# Reading an antibody interface with an Anaerostipes HTH protein

The starting design is an antibody Fv, with a heavy chain (HC) and a light chain (LC), set against a helical surface of an HTH domain-containing protein from Anaerostipes.

Target, possibly one domain of the protein: MKRRSTEIMQAILRSKENDISAKQFMSRYDISRRTLKNDINEINDFLKTISMEEILITEDGSFKFGGGCLTEKQ

Starting design: VH: QVQLVQSGAEVKKPGSSVKVSCKASGGTFSKAAISWVRQAPGQGLEWMGRIDPEDGTTNYAQKFQGRVTITADKSTSTAYMELSSLRSEDTAVYYCARDLGDGKYGYNILAYWGQGTLVTVSS VL: DIQMTQSPSSVSASVGDRVTITCRASQGEDYLVAWYQQTPGKAPKLLIYAGFLRHSGVPSRFSGSGSGTDFTLTISSLQPEDFATYYCQQTSPTSGTFGPGTKVDIK

Numbering runs sequentially along each chain, and residues without an HC or LC label belong to the target. HC Tyr107 and Ile109 in CDR-H3 meet Phe46, as do LC Leu32 and Ala50. HC Leu100 and LC Tyr49 rest on Ile50, while LC Phe52 lies along Gln10, Leu13 and Arg14.

All structures and effects here come from computed models, not from measurements. Each mutant is made from, and compared with, the best design so far, called the reference.

## HC p.Asp102Ile, HC p.Gly106Asn and LC p.Leu53Gly

Does the binder attach better after these three mutations? No, it is predicted to attach less well. In the reference, HC Asp102 and Gly106 graze Thr49, and LC Leu53 brushes Leu13 and Ile50. The mutant has no reliable placement, so the responsible mutation cannot be identified.

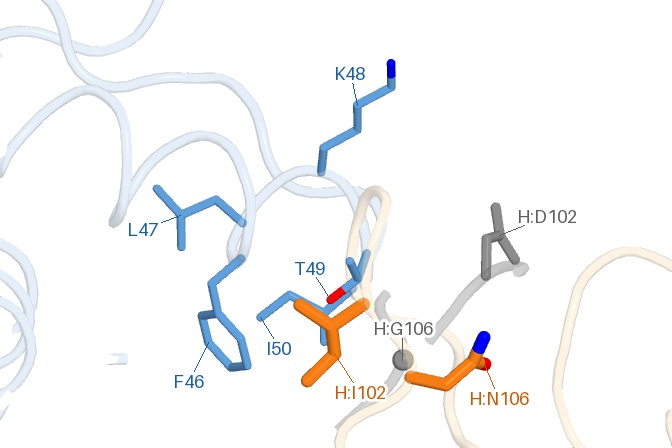
HC p.Asp102Ile and p.Gly106Asn overlaid on the reference pose near Phe46, Thr49 and Ile50, with old side chains gray, new ones orange and target residues blue. These views use one predicted model apiece and draw its polar contacts as dashes; the description keeps to bonds found in a majority of the models.

## HC p.Thr57Glu

Does HC p.Thr57Glu improve recognition of the target? No, predicted recognition is essentially unaffected. Neither residue keeps a contact from this CDR-H2 position, so the added charge has no evident partner. HC Leu100 loses its packing on Ile50 without apparent cost. The reference stands.

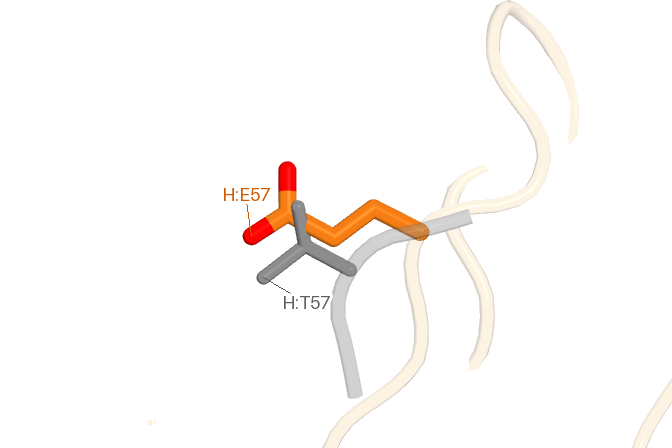
HC p.Thr57Glu, with no target residue close enough to draw.

## HC p.Tyr105Asn

Does HC p.Tyr105Asn reduce affinity? No, predicted affinity increases, and this mutant becomes the reference. The large ring and the small amide both merely skim Thr49, while HC Leu100 and LC Tyr49 stop packing on Ile50. These contacts do not explain the gain, though the ring appears dispensable.

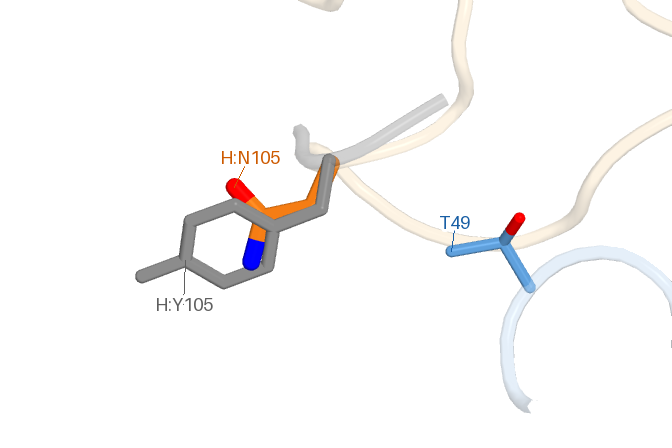
HC p.Tyr105Asn beside Thr49.

## LC p.Leu32Gly

Is attachment better with LC p.Leu32Gly? No, it is predicted to be far poorer. This CDR-L1 leucine nestles against Met1, Thr6 and Phe46. Glycine has no side chain to cover that largely nonpolar patch, which probably explains why the model finds no convincing pose.

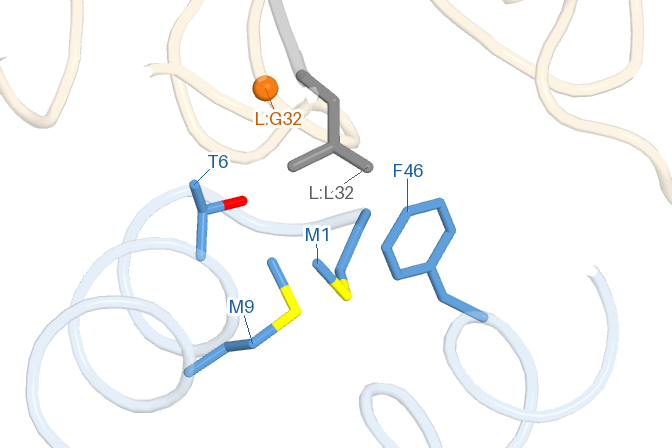
LC p.Leu32Gly overlaid on the reference pose near Met1, Thr6, Met9 and Phe46.

## HC p.Gly101Trp, LC p.Leu32Ile and LC p.Tyr49Met

Do these mutations improve recognition? No, predicted recognition worsens sharply, leaving the pose uncertain. Tryptophan adds bulk where HC Gly101 skirts Thr49 and Ile50, isoleucine reshapes the LC contact with Phe46, and methionine replaces a framework ring that just reaches Ile50. Any of them could contribute.

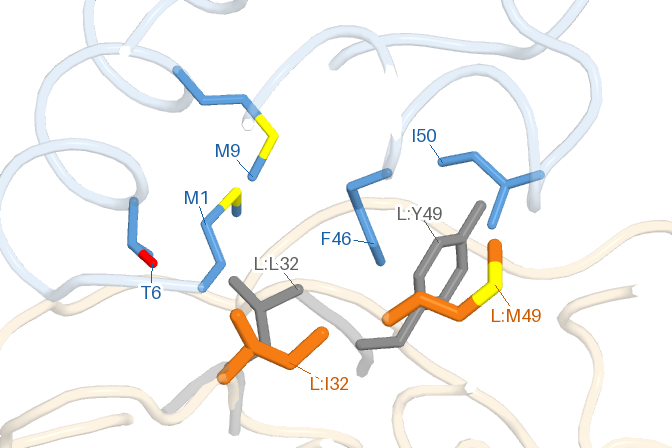
LC p.Leu32Ile and p.Tyr49Met with Met1, Thr6, Phe46 and Ile50.

## HC p.Asp102Gly, HC p.Ile109Ala and LC p.Leu32Ile

Does this combination reduce affinity? Yes, predicted affinity falls steeply, and no dependable pose emerges. HC Ile109 and LC Leu32 both cover Phe46 in the reference, so shrinking one and reshaping the other may expose it. Glycine could also loosen the backbone hydrogen bond between HC position 102 and Thr49.

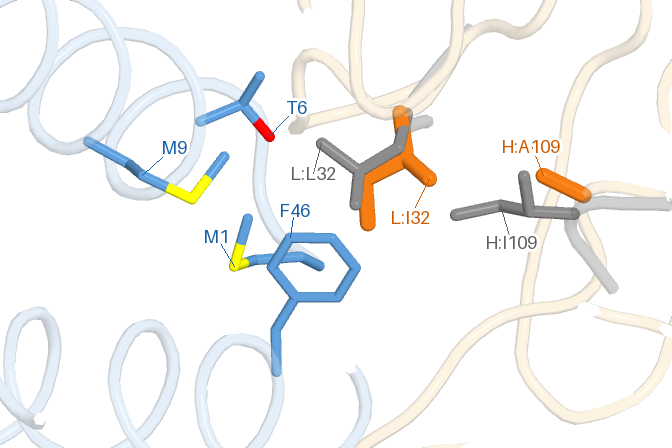
LC p.Leu32Ile and HC p.Ile109Ala overlaid on the reference pose near Met1, Thr6 and Phe46.

## LC p.Leu53Tyr

Does the binder hold on better after LC p.Leu53Tyr? No, it is expected to hold much less well. This CDR-L2 leucine has no persistent contact in the reference, and the mutant cannot be placed with confidence. Contacts offer no explanation, though a larger ring might disturb the loop carrying LC Phe52.

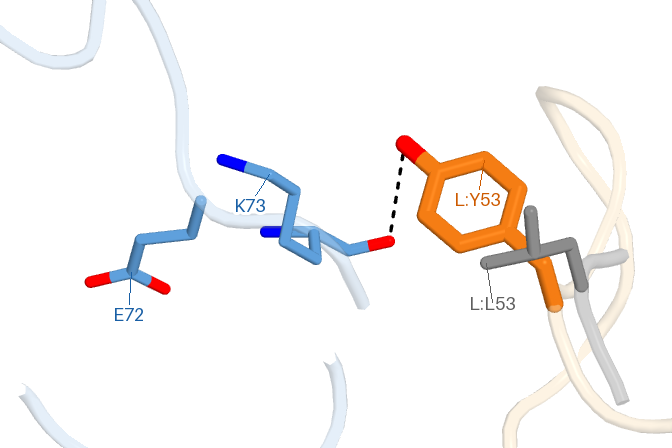
LC p.Leu53Tyr with Glu72 and Lys73.

## HC p.Tyr107His, HC p.Ile109Leu and LC p.Leu32Tyr

Is recognition improved by these substitutions? No, computed recognition is far worse, with no trustworthy pose. All three original residues touch Phe46, and HC Tyr107 and LC Leu32 also share Met1. A smaller polar ring, shifted branching and added bulk may together spoil the fit.

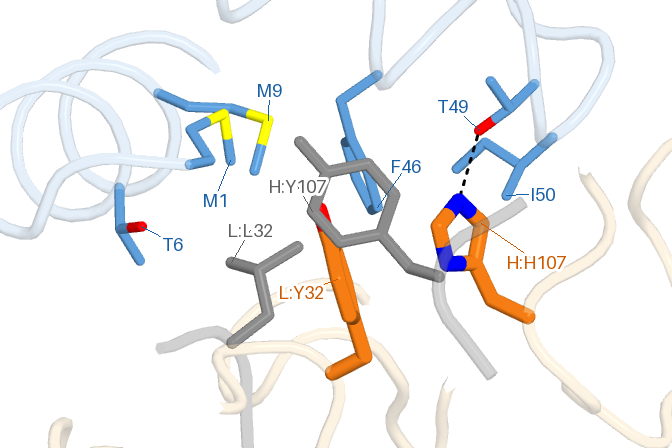
LC p.Leu32Tyr and HC p.Tyr107His with Met1, Thr6, Phe46 and Thr49.

## HC p.Tyr107Phe

Does HC p.Tyr107Phe lower affinity? Yes, predicted affinity decreases, and the pose becomes doubtful. Phenylalanine keeps the ring that lies against Met1 and Phe46 and lacks only the hydroxyl. This suggests that the polar tip matters as well as the aromatic surface.

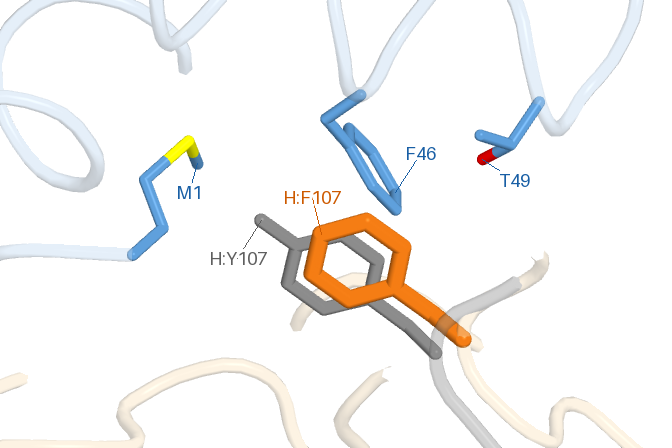
HC p.Tyr107Phe with Met1, Phe46 and Thr49.

## HC p.Gly101Asp, HC p.Tyr107Ile and HC p.Ile109Val

Does attachment improve with these CDR-H3 mutations? No, predicted attachment is much weaker, and the placement is unresolved. Two side chains on Phe46 shrink, while a charge replaces the glycine near Thr49 and Ile50. Lost nonpolar cover is a plausible cause, but no single effect is isolated.

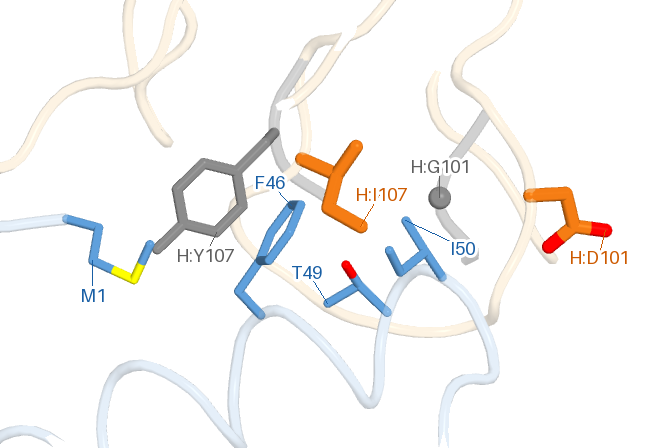
HC p.Tyr107Ile and p.Gly101Asp overlaid on the reference pose near Met1, Phe46, Thr49 and Ile50.

## LC p.Leu32Thr

Does LC p.Leu32Thr improve recognition? No, predicted recognition worsens, though less drastically than with glycine. Again no firm pose is found. Threonine is shorter and more polar than leucine, so it probably replaces only part of the surface offered to Met1, Thr6 and Phe46.

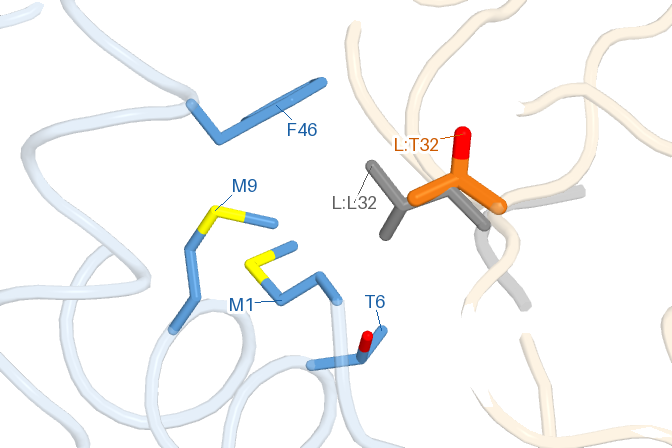
LC p.Leu32Thr with Met1, Thr6, Met9 and Phe46.

## HC p.Gly106Ser

Does HC p.Gly106Ser weaken affinity? No, modelled affinity rises, and the mutation joins the reference. Serine, like glycine, only grazes Thr49, but the backbone of LC Gly64 gains a hydrogen bond to Arg14. Serine may restrict the loop's flexibility and help the whole Fv settle.

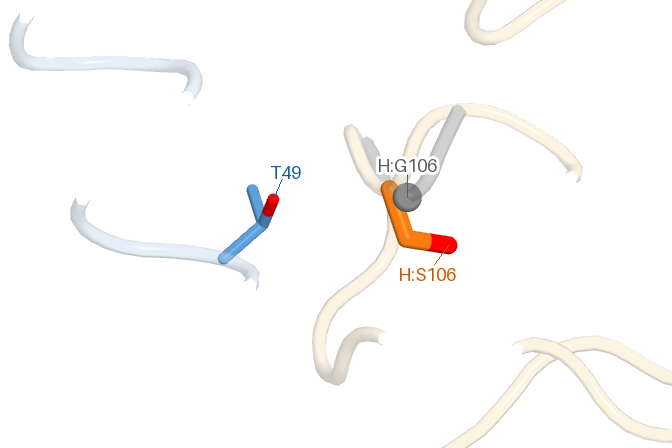
HC p.Gly106Ser beside Thr49.

## HC p.Asp102Glu, LC p.Pro93Lys and LC p.Gly96Ser

Does the binder attach better with this trio? Yes, it is predicted to, and all three are carried forward. HC Glu102 preserves the backbone hydrogen bond with Thr49, while the two CDR-L3 positions have no lasting contact before or after. Elsewhere, HC Leu100 returns to Ile50, HC Asn105 meets Asp45 and HC Ser106 settles on Thr49. CDR-H3 seems better seated, though no one mutation can take the credit.

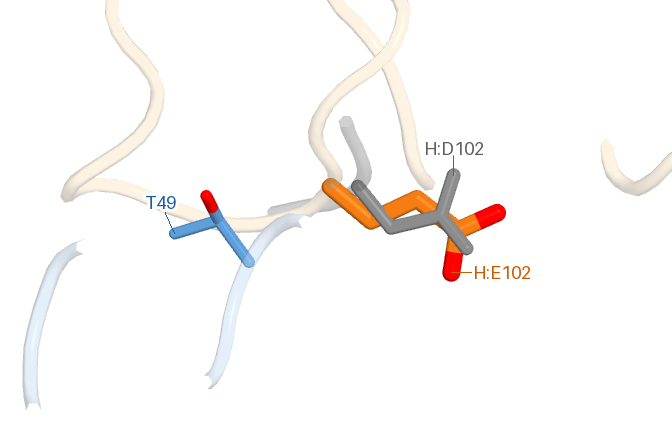
HC p.Asp102Glu beside Thr49.

## HC p.Ser106Asn

Does HC p.Ser106Asn enhance recognition? No, predicted recognition is much worse. Asparagine loses serine's contact with Thr49, HC Asn105 leaves Asp45, and HC Tyr107 loses a hydrogen bond it now makes to the Met1 backbone. Since glycine is tolerated and serine favored, the larger amide probably displaces the loop.

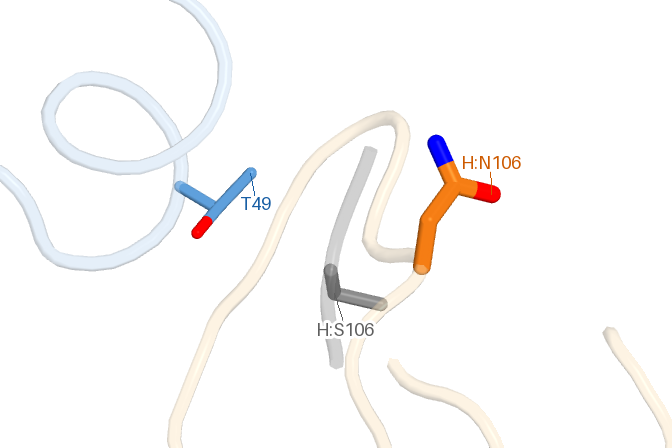
HC p.Ser106Asn beside Thr49.

## HC p.Asn105Lys, HC p.Tyr107Val and LC p.Asp30Tyr

Do these mutations reduce affinity? Yes, predicted affinity drops greatly, and no credible pose remains. Lysine might in principle pair with Asp45, but valine gives up the ring and hydroxyl that HC Tyr107 offers to Phe46 and Met1. LC Asp30, which shares a backbone hydrogen bond with Met1, changes too, so lysine cannot be judged alone.

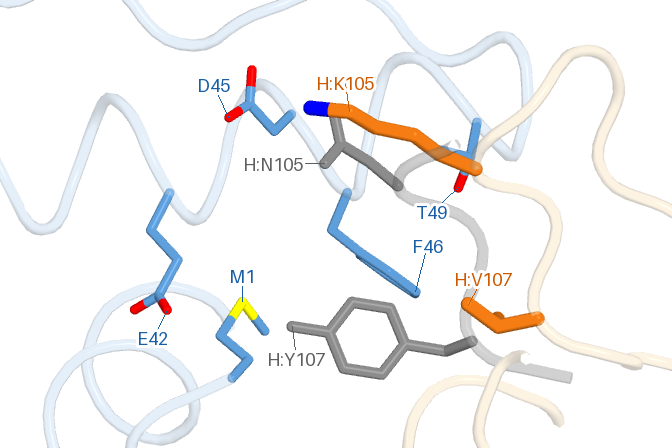
HC p.Asn105Lys and p.Tyr107Val with Met1, Asp45, Phe46 and Thr49.

## HC p.Thr57Glu

Does the current reference attach better after HC p.Thr57Glu? No, predicted attachment is about as before, so the mutation is not kept. Threonine and glutamate again make no sustained contact, consistent with a position outside the interface.

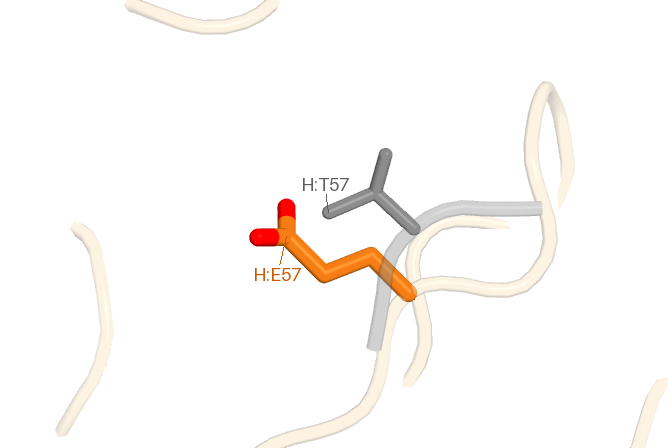
HC p.Thr57Glu, with no target residue within drawing range.

## The resulting design

The best design carries HC p.Asp102Glu, p.Tyr105Asn and p.Gly106Ser, with LC p.Pro93Lys and p.Gly96Ser. It is predicted to bind far better than the start, with moderate confidence in its interface.

Final sequence: VH: QVQLVQSGAEVKKPGSSVKVSCKASGGTFSKAAISWVRQAPGQGLEWMGRIDPEDGTTNYAQKFQGRVTITADKSTSTAYMELSSLRSEDTAVYYCARDLGEGKNSYNILAYWGQGTLVTVSS VL: DIQMTQSPSSVSASVGDRVTITCRASQGEDYLVAWYQQTPGKAPKLLIYAGFLRHSGVPSRFSGSGSGTDFTLTISSLQPEDFATYYCQQTSKTSSTFGPGTKVDIK

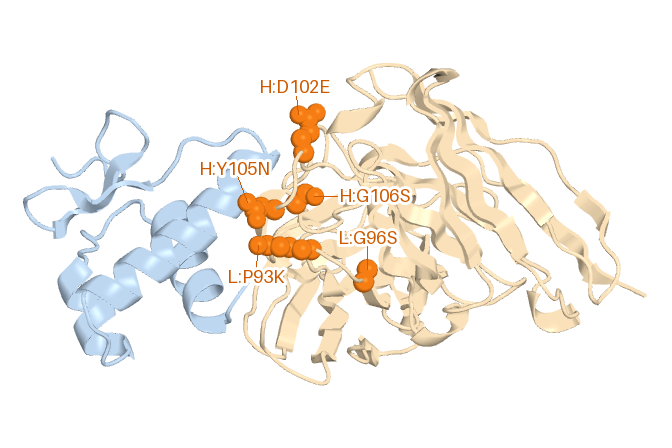
The final complex, with the target pale blue, the binder pale orange and side chains that differ from the start as orange spheres.

## What the target wants

The predictions favor a nonpolar cover over Phe46, supplied by LC Leu32, LC Ala50, HC Tyr107 and HC Ile109. The evidence is clearest for leucine at LC 32 and tyrosine at HC 107, which both also reach Met1. HC Ile109 is only ever changed in combination.

Around that core, the modelled interface pairs the backbones of LC Asp30 and Tyr31 with Met1, and that of HC Glu102 with Thr49. LC Glu29 hydrogen-bonds to the Arg3 backbone, LC Ser67 to Glu7 and the LC Ala50 backbone to Gln10. LC Phe52 lays its ring along Gln10, Leu13 and Arg14, and HC Leu100 covers Ile50.

Near Asp45 and Thr49, the predictions favor compact polar side chains: asparagine at HC 105 and serine at HC 106. They disfavor shrinking LC Leu32, removing the hydroxyl of HC Tyr107, enlarging HC 106 to asparagine and placing tyrosine at LC 53.